# Side-chain swaps at a nanobody interface

The target is UDP-4-amino-4,6-dideoxy-N-acetyl-beta-L-altrosamine N-acetyltransferase from Bacillaceae.

Target sequence: MMELRELTEEYLPIVLQWRNSDHVRFVMYNQDKISWEEHQSWFERISNNPAHRVFLYFAEQKPLGLVQISEINKNHKRCYWGFYIGEKDAPKGSGTKMGQLAIDKMFSDLQMNKICAEVMETNKISLAYHKKLGFEREGLFKQHIKNGDSYLNVVTMALLRENWKG

Starting nanobody binder, numbered sequentially: QVQLVESGGGLVQPGGSLRLSCAASGFSLDIYGLYWVRQAPGKGPEWLSHMSRDGETTKYTDSVKGRFTISRDNAKNTLYLQMNSLKPDDTAVYYCVAEDVLDFELSYWGQGTQVTVSS

A model of the two together, with the target as the first chain:
Amino acid sequence: MMELRELTEEYLPIVLQWRNSDHVRFVMYNQDKISWEEHQSWFERISNNPAHRVFLYFAEQKPLGLVQISEINKNHKRCYWGFYIGEKDAPKGSGTKMGQLAIDKMFSDLQMNKICAEVMETNKISLAYHKKLGFEREGLFKQHIKNGDSYLNVVTMALLRENWKG
Amino acid sequence: QVQLVESGGGLVQPGGSLRLSCAASGFSLDIYGLYWVRQAPGKGPEWLSHMSRDGETTKYTDSVKGRFTISRDNAKNTLYLQMNSLKPDDTAVYYCVAEDVLDFELSYWGQGTQVTVSS
């Protein structure tokens, strides 16, 4: 059985372990480890913001990954999403299944019309993953994020409900 | 370098008003989710208000809803908190917080500004 469950305090330790693991951390623009205090502050922040929902992906009662749905705008039926697979040894296809469940939730449970993603141009794996799920590129924010003495381009991508095949 | 500087705090009588400002440098505020948070002596942080990046969605905790208003001026790269009908319980250090857009666990904090509501 594969499902999404809303993040609760019980799972904060494993989520921190995931975020600080090499395979997650090194694809982040900020590659430094997160302290427990920063992690708790994040959980308090999202717990008080209904426009920001965080879910864990479970397979056979084991948490394997994380999905964030942010900037949920009920008037425009639009949101943003982000995600990662936390368990390094998760079964093949876990990322795709997690993505499918999350997209279904955003279009059905949350009644969204448009799902937006912002992906660092250098994150070729994430770009390919979004294309596989049916996202289309909408633009490029040139030099959008300053990082030290350089700048990062951000690709904007989106999936419309009418184009989602389930 | 992301830098946030709060100002506008001070001593005010119950029922009074204050407007807090949070000036940003090194980045544009409109690419971050924005929060006001306060911390009273001996208490944990209380997350008061949130504004989405596009400025279209705002949220308030019940204790301040109807009394406080979050707003942003993109031309001045400044976030505001208008505080009306202040109560002694509003006494705290107030911080503005910008949520990182690529790593949501990261946030950037200002130094804080003291608000004191004398009974």

Every structure and binding outcome here comes from computation rather than experiment.

## Candidate 1

Q: Is predicted binding diminished when the binder carries p.Tyr35Arg and p.Arg53Thr?

A: Yes, greatly, and no reliable pose emerges. In the parent, Tyr35 in CDR1 lies against target Arg45 and hydrogen-bonds to Asn49. Arg53 in CDR2 contacts target Glu71 and Tyr80 and forms a salt bridge with Glu118. Arginine at 35 may repel Arg45, while threonine cannot make that bridge. Either swap could be responsible, and the starting design remains the parent.

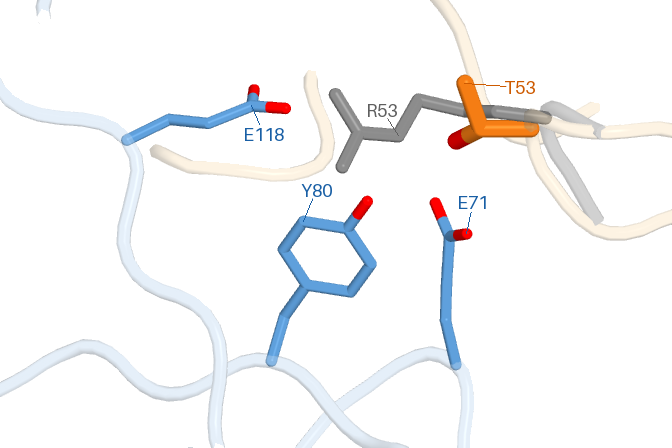
The p.Arg53Thr swap laid onto the parent's pose near Glu71, Tyr80 and Glu118, with the old side chain gray, the new one orange and target residues blue. Dashes in these pictures mark polar contacts in a single prediction; the discussion ignores those that don't recur across predictions.

## Candidate 2

Q: Is the modelled effect of p.Leu102Gln with p.Ser107Asn enhancing, neutral or detrimental?

A: Strongly detrimental, leaving the pose uncertain. In the parent's CDR3, Leu102 nestles against target Tyr29, Met120 and Ile145, and Ser107 hydrogen-bonds to target Arg45. Glutamine may suit that greasy patch poorly, or asparagine may crowd Arg45. Both swaps are dropped.

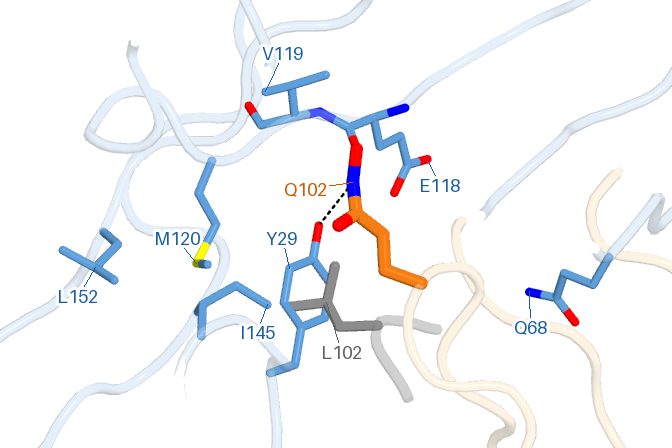
The p.Leu102Gln swap near target Tyr29, Met120 and Ile145.

## Candidate 3

Q: Is complex formation predicted to be favoured or disfavoured by p.Asp100Asn?

A: Favoured. Asp100 in CDR3 contacts and hydrogen-bonds to target Tyr29, whereas Asn100 only grazes target Ile145. The gains lie nearby: the backbones of binder Val101 and Asp103 bond to target Gln68 and Arg19 respectively, and Asp103 also bonds to the backbone of target Asn30. Some contacts go, including binder Tyr35's bond to Asn49. Removing a charge may help this acidic loop settle. Asn100 is carried forward.

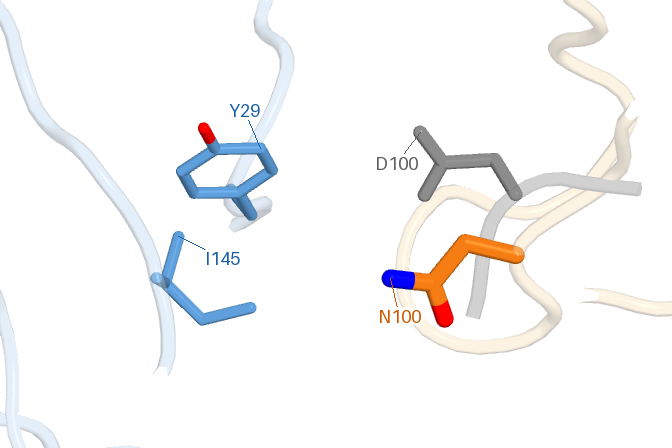
The p.Asp100Asn swap beside target Tyr29 and Ile145.

## Candidate 4

Q: True or false: p.Leu106Pro would boost the binder's predicted affinity.

A: True, it goes up. Leu106 in CDR3 touches target Arg19, Asn30 and Ile34, and proline keeps the last two. Binder Tyr35 regains its bond to Asn49, Glu99 settles against target Arg45 and Asn100 against Tyr29, although Phe104 loses a backbone bond to target Arg19. Proline restricts the backbone, so it may hold the loop in a suitable shape. Pro106 joins the parent.

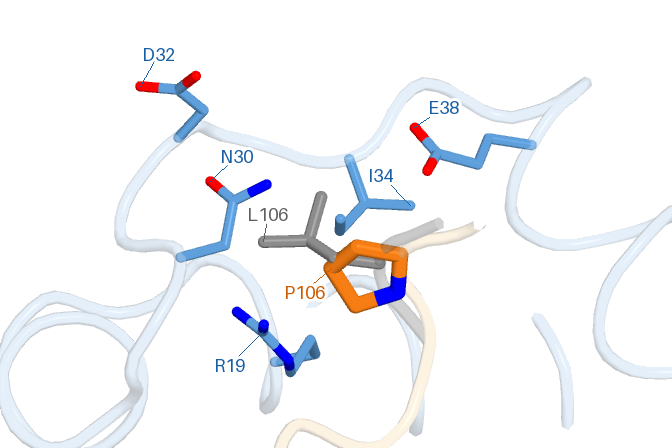
The p.Leu106Pro swap near target Arg19, Asn30 and Ile34.

## Candidate 5

Q: Only variants expected to improve binding are worth making. Does p.Val101Ile qualify?

A: It doesn't; predicted binding is essentially flat. Val101 in CDR3 rests on target His52 and Ser70, and its backbone bonds to Gln68. Isoleucine keeps the bond but loses both packing contacts. A similarly branched, hydrophobic side chain seems acceptable, with nothing gained from the extra carbon. The parent keeps valine.

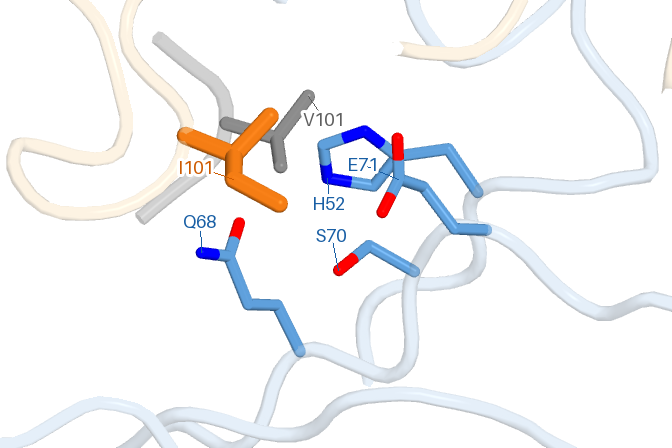
The p.Val101Ile swap near target His52, Gln68 and Ser70.

## Candidate 6

Q: Is modelled binding diminished in the p.Glu105Gly variant?

A: No, it is about the same. Glu105 in CDR3 lies against target Arg19, His39 and Trp42 and hydrogen-bonds to His39. Glycine gives all this up but retains the backbone bond to target Arg45, while binder Phe104 trades a backbone bond to Trp42 for one to Arg19. The glutamate side chain apparently contributes little overall. The parent is unchanged.

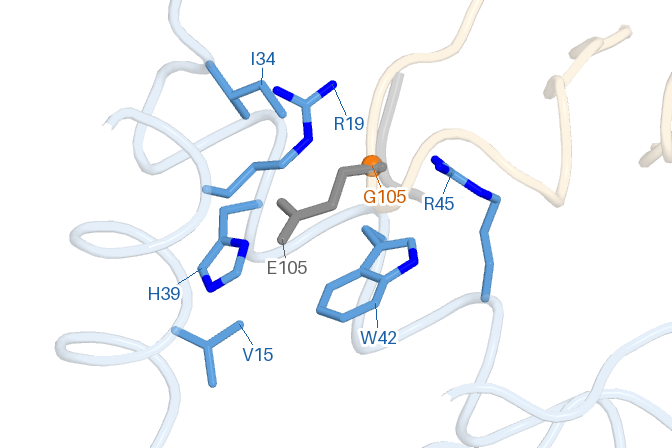
The p.Glu105Gly swap near target Arg19, His39, Trp42 and Arg45.

## Candidate 7

Q: How does p.Arg53Lys with p.Pro106Val affect computed affinity: is it enhancing, neutral or detrimental?

A: Detrimental. The parent's Arg53 forms salt bridges with both target Glu71 and Glu118. Lysine keeps only the Glu118 bridge, though it still touches Glu71 and adds Tyr80. Val106 holds on to target Asn30 but loses Ile34. Arginine's broad charged tip may span two acids better, and valine lacks proline's constraint, but the two effects cannot be separated. Neither swap is kept.

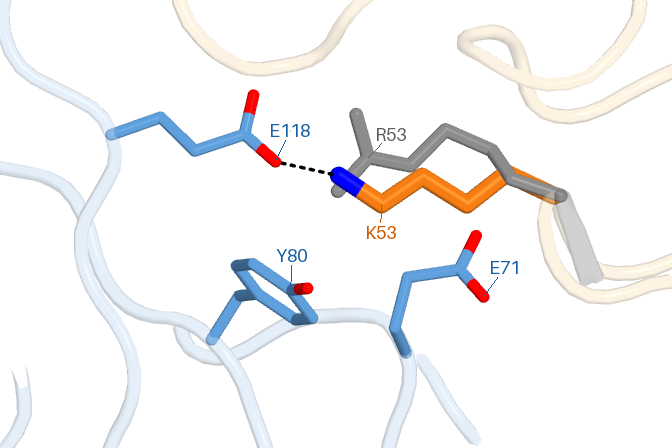
The p.Arg53Lys swap beside target Glu71, Tyr80 and Glu118.

## Candidate 8

Q: In the model, do p.Asn100Leu and p.Leu102Arg together favour or disfavour complex formation?

A: Neither; predicted formation hardly changes. Leu100 rests on target Tyr29 as asparagine does. Leu102, which now lies against target Glu118, gives way to an arginine that forms a salt bridge with it and touches Tyr29. Losses elsewhere, including binder Arg53's backbone bond to target Glu71, may offset the new bridge. The parent stands.

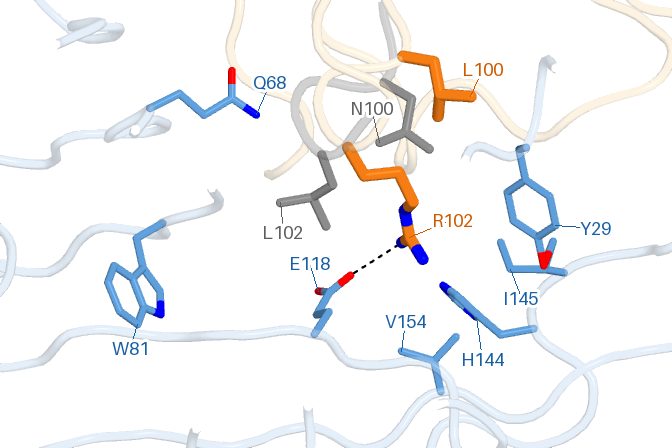
The p.Asn100Leu and p.Leu102Arg swaps near target Tyr29, Glu118 and Ile145.

## Candidate 9

Q: True or false: p.Leu102Phe with p.Glu105Gly would raise predicted affinity.

A: True, it rises. Phe102 keeps leucine's contact with target Glu118 and also reaches Tyr80, while Gly105 again retains only the backbone bond to Arg45. Binder Lys59 gains a bond to the backbone of target Asn48, and binder Tyr35 and His50 lose contacts with Asn49. Glycine alone is neutral on this same parent, so the gain probably comes from phenylalanine, whose larger ring suits an aromatic neighbour. Both swaps are carried forward.

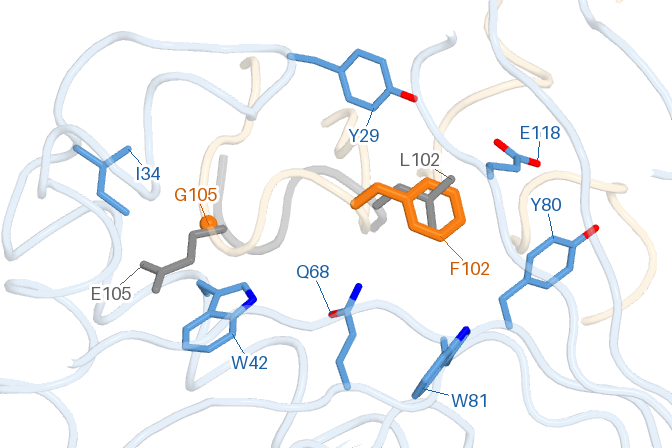
The p.Leu102Phe and p.Glu105Gly swaps near target Trp42, Tyr80 and Glu118.

## Candidate 10

Q: If the budget covers only predicted improvements, does p.Glu99Arg qualify?

A: It doesn't; predicted binding falls sharply, with no dependable pose. Glu99 in CDR3 lies against target Arg45 and forms a salt bridge with it. Reversing the charge probably turns that attraction into repulsion. Glu99 stays.

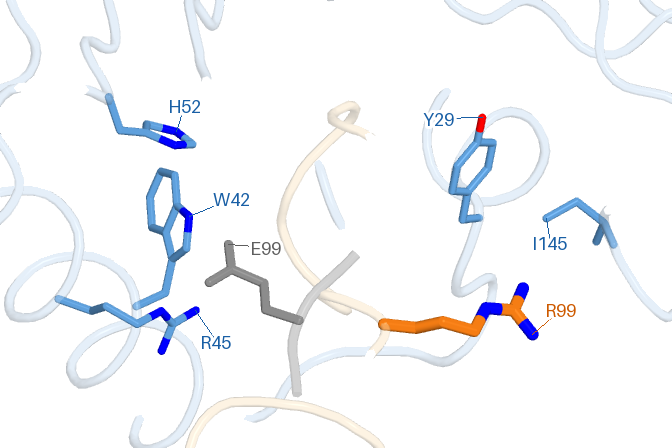
The p.Glu99Arg swap near target Trp42, Arg45 and His52.

## Candidate 11

Q: Is computed binding diminished by p.Arg53Tyr with p.Gly105Met?

A: Yes, severely, and the binder cannot be placed with confidence. Tyrosine has no positive charge to continue Arg53's bridges with target Glu71 and Glu118. Methionine adds bulk where Gly105 bonds to target Arg45 through its backbone, although the long Glu105 fits there in earlier parents. The lost charge is a plausible cause, but this pair does not isolate it. Both swaps are dropped.

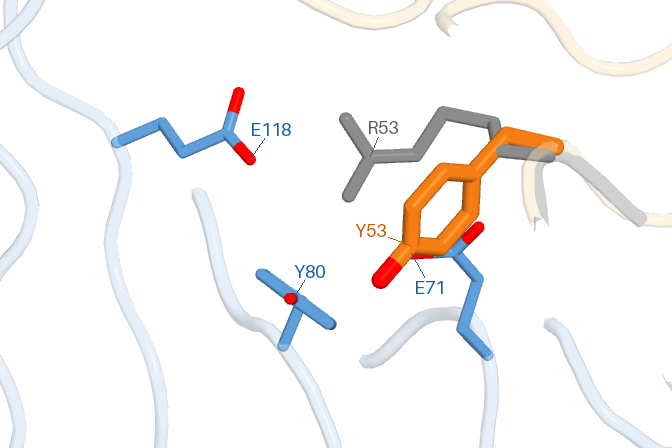
The p.Arg53Tyr swap laid onto the parent's pose near target Glu71, Tyr80 and Glu118.

## Candidate 12

Q: Classify the predicted effect of p.Val101Ser on affinity: enhancing, neutral or detrimental?

A: Detrimental. Serine preserves the backbone bond to target Gln68 but loses valine's contact with His52, and binder Asp54 now sits close to the like-charged target Glu71. Isoleucine also loses His52 without a penalty, so that contact alone is no explanation. The position may need a hydrophobic, branched side chain to support the loop. Val101 stays.

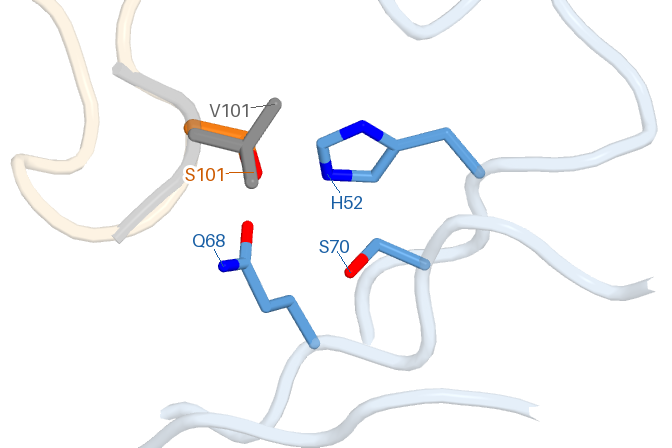
The p.Val101Ser swap near target His52, Gln68 and Ser70.

## Candidate 13

Q: Is complex formation expected to be favoured or disfavoured by p.Gly105Asp?

A: Strongly disfavoured, and no convincing pose is found. Gly105 meets the target only through its backbone bond to Arg45. Negative charge alone is an unlikely cause, since glutamate is tolerated here in earlier parents. Aspartate holds its charge nearer the backbone and might disturb the loop, but the contacts do not settle this. Gly105 stays.

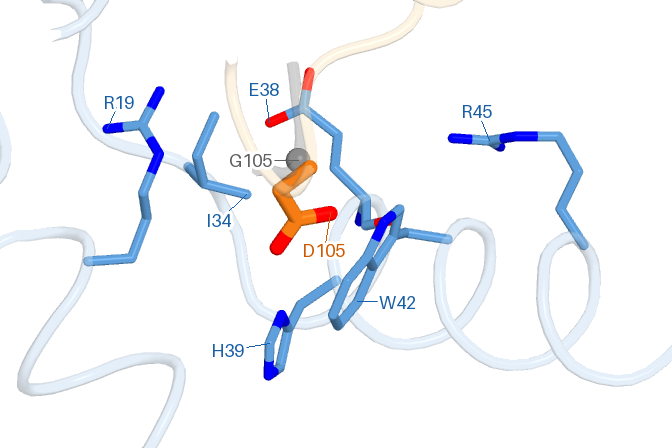
The p.Gly105Asp swap near target Arg19, Glu38, Trp42 and Arg45.

## Candidate 14

Q: True or false: p.Asp103Gln would boost modelled affinity.

A: False; it drops steeply, and the pose becomes unreliable. Asp103 in CDR3 tucks against target Tyr29 and Asn30 and hydrogen-bonds to both their backbones, while its own backbone bonds to target Arg19. A short carboxylate is well suited to accepting bonds from backbone NH groups. Glutamine, longer and uncharged, probably cannot reproduce that fit. Asp103 stays.

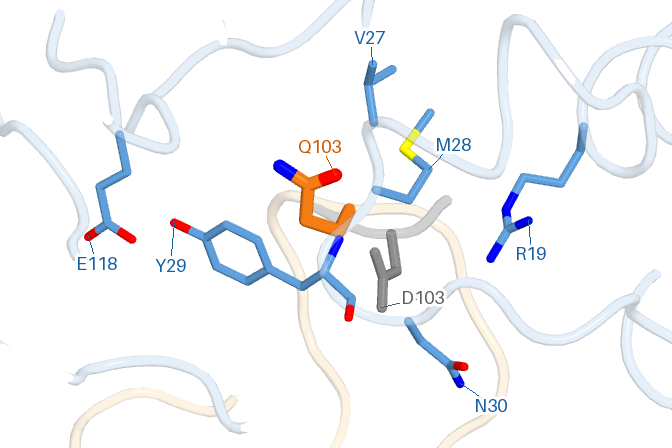
The p.Asp103Gln swap near target Arg19, Tyr29 and Asn30.

## Candidate 15

Q: Does p.Arg53Phe earn a place among variants predicted to improve binding?

A: It doesn't; predicted binding is far weaker. Phenylalanine lies against target Glu71 and Tyr80 but forfeits both salt bridges. The pose shifts, and binder Trp47, Lys59 and Ser107 lose hydrogen bonds to target Glu44, Asn48 and Glu38 respectively. This lone swap suggests that packing cannot replace the charge at 53, consistent with the threonine and tyrosine candidates and the milder loss with lysine. Arg53 stays.

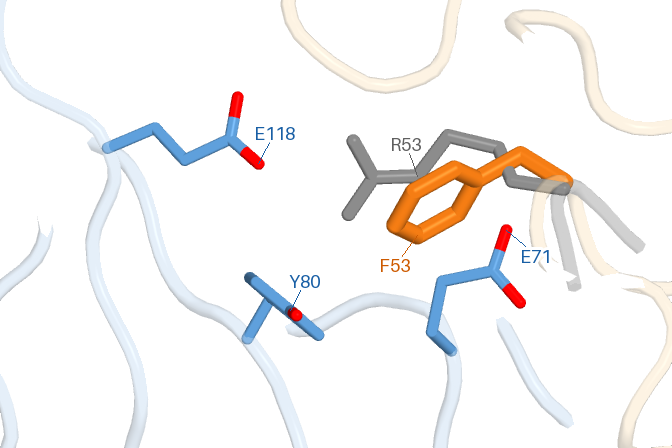
The p.Arg53Phe swap beside target Glu71, Tyr80 and Glu118.

## Candidate 16

Q: Is predicted binding diminished in the variant with p.Asp30Ser and p.Ser107Ala?

A: No; it is enhanced. Binder position 30 in CDR1 makes no lasting target contact as either residue. Ser107 bonds to target Arg45 and, through its backbone, to Glu38, whereas alanine merely brushes Arg45. Elsewhere, binder Trp47 gains packing against target Glu44 and Asn48, His50 bonds to Asn49, and Tyr108 loses its bond to target Asn30. The binder may seat better against the target's helix, but the contacts do not show which swap is responsible. Both are kept.

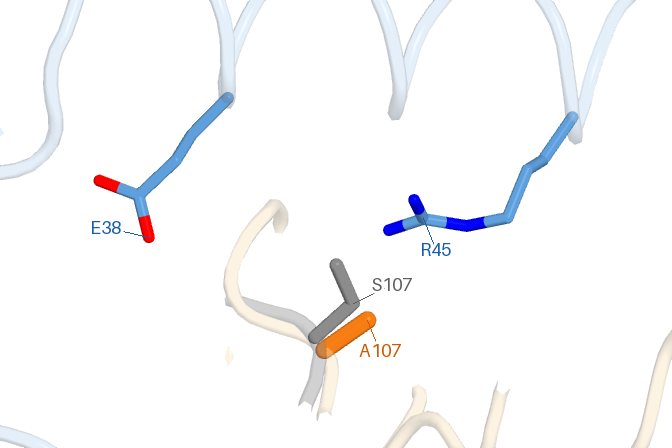
The p.Ser107Ala swap near target Glu38 and Arg45.

## What this target wants from a binder

Candidate 16 is the best design overall, with a confidently modelled interface and far better predicted binding than the start. It carries p.Asp30Ser, p.Asp100Asn, p.Leu102Phe, p.Glu105Gly, p.Leu106Pro and p.Ser107Ala.

Final binder sequence: QVQLVESGGGLVQPGGSLRLSCAASGFSLSIYGLYWVRQAPGKGPEWLSHMSRDGETTKYTDSVKGRFTISRDNAKNTLYLQMNSLKPDDTAVYYCVAENVFDFGPAYWGQGTQVTVSS

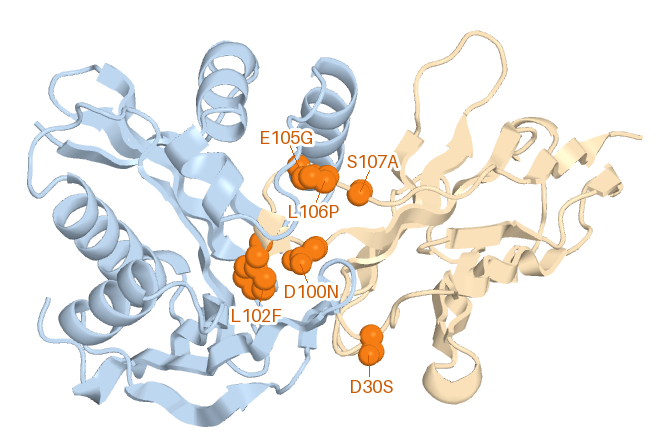
The final complex, with the target pale blue, the binder pale orange and side chains that differ from the start as orange spheres.

The predictions favour three charged anchors on the binder: Arg53 between target Glu71 and Glu118, Glu99 against target Arg45, and Asp103 on the backbone of target Tyr29 and Asn30.

Around these, they favour an uncharged residue at binder position 100, a branched hydrophobic one at 101, phenylalanine at 102 beside target Tyr80, and proline at 106. Glycine suffices at 105, and alanine is accommodated at 107. Binder Phe104 sits among target Met28, Leu66, Phe83 and Tyr84, while binder Tyr35, Trp47 and His50 cover the stretch from target Glu44 to Asn49. None of these four is tested alone, so their importance is inferred from contacts.

The predictions argue against removing the charge at 53, reversing it at 99, or placing serine at 101, glutamine at 103 or aspartate at 105.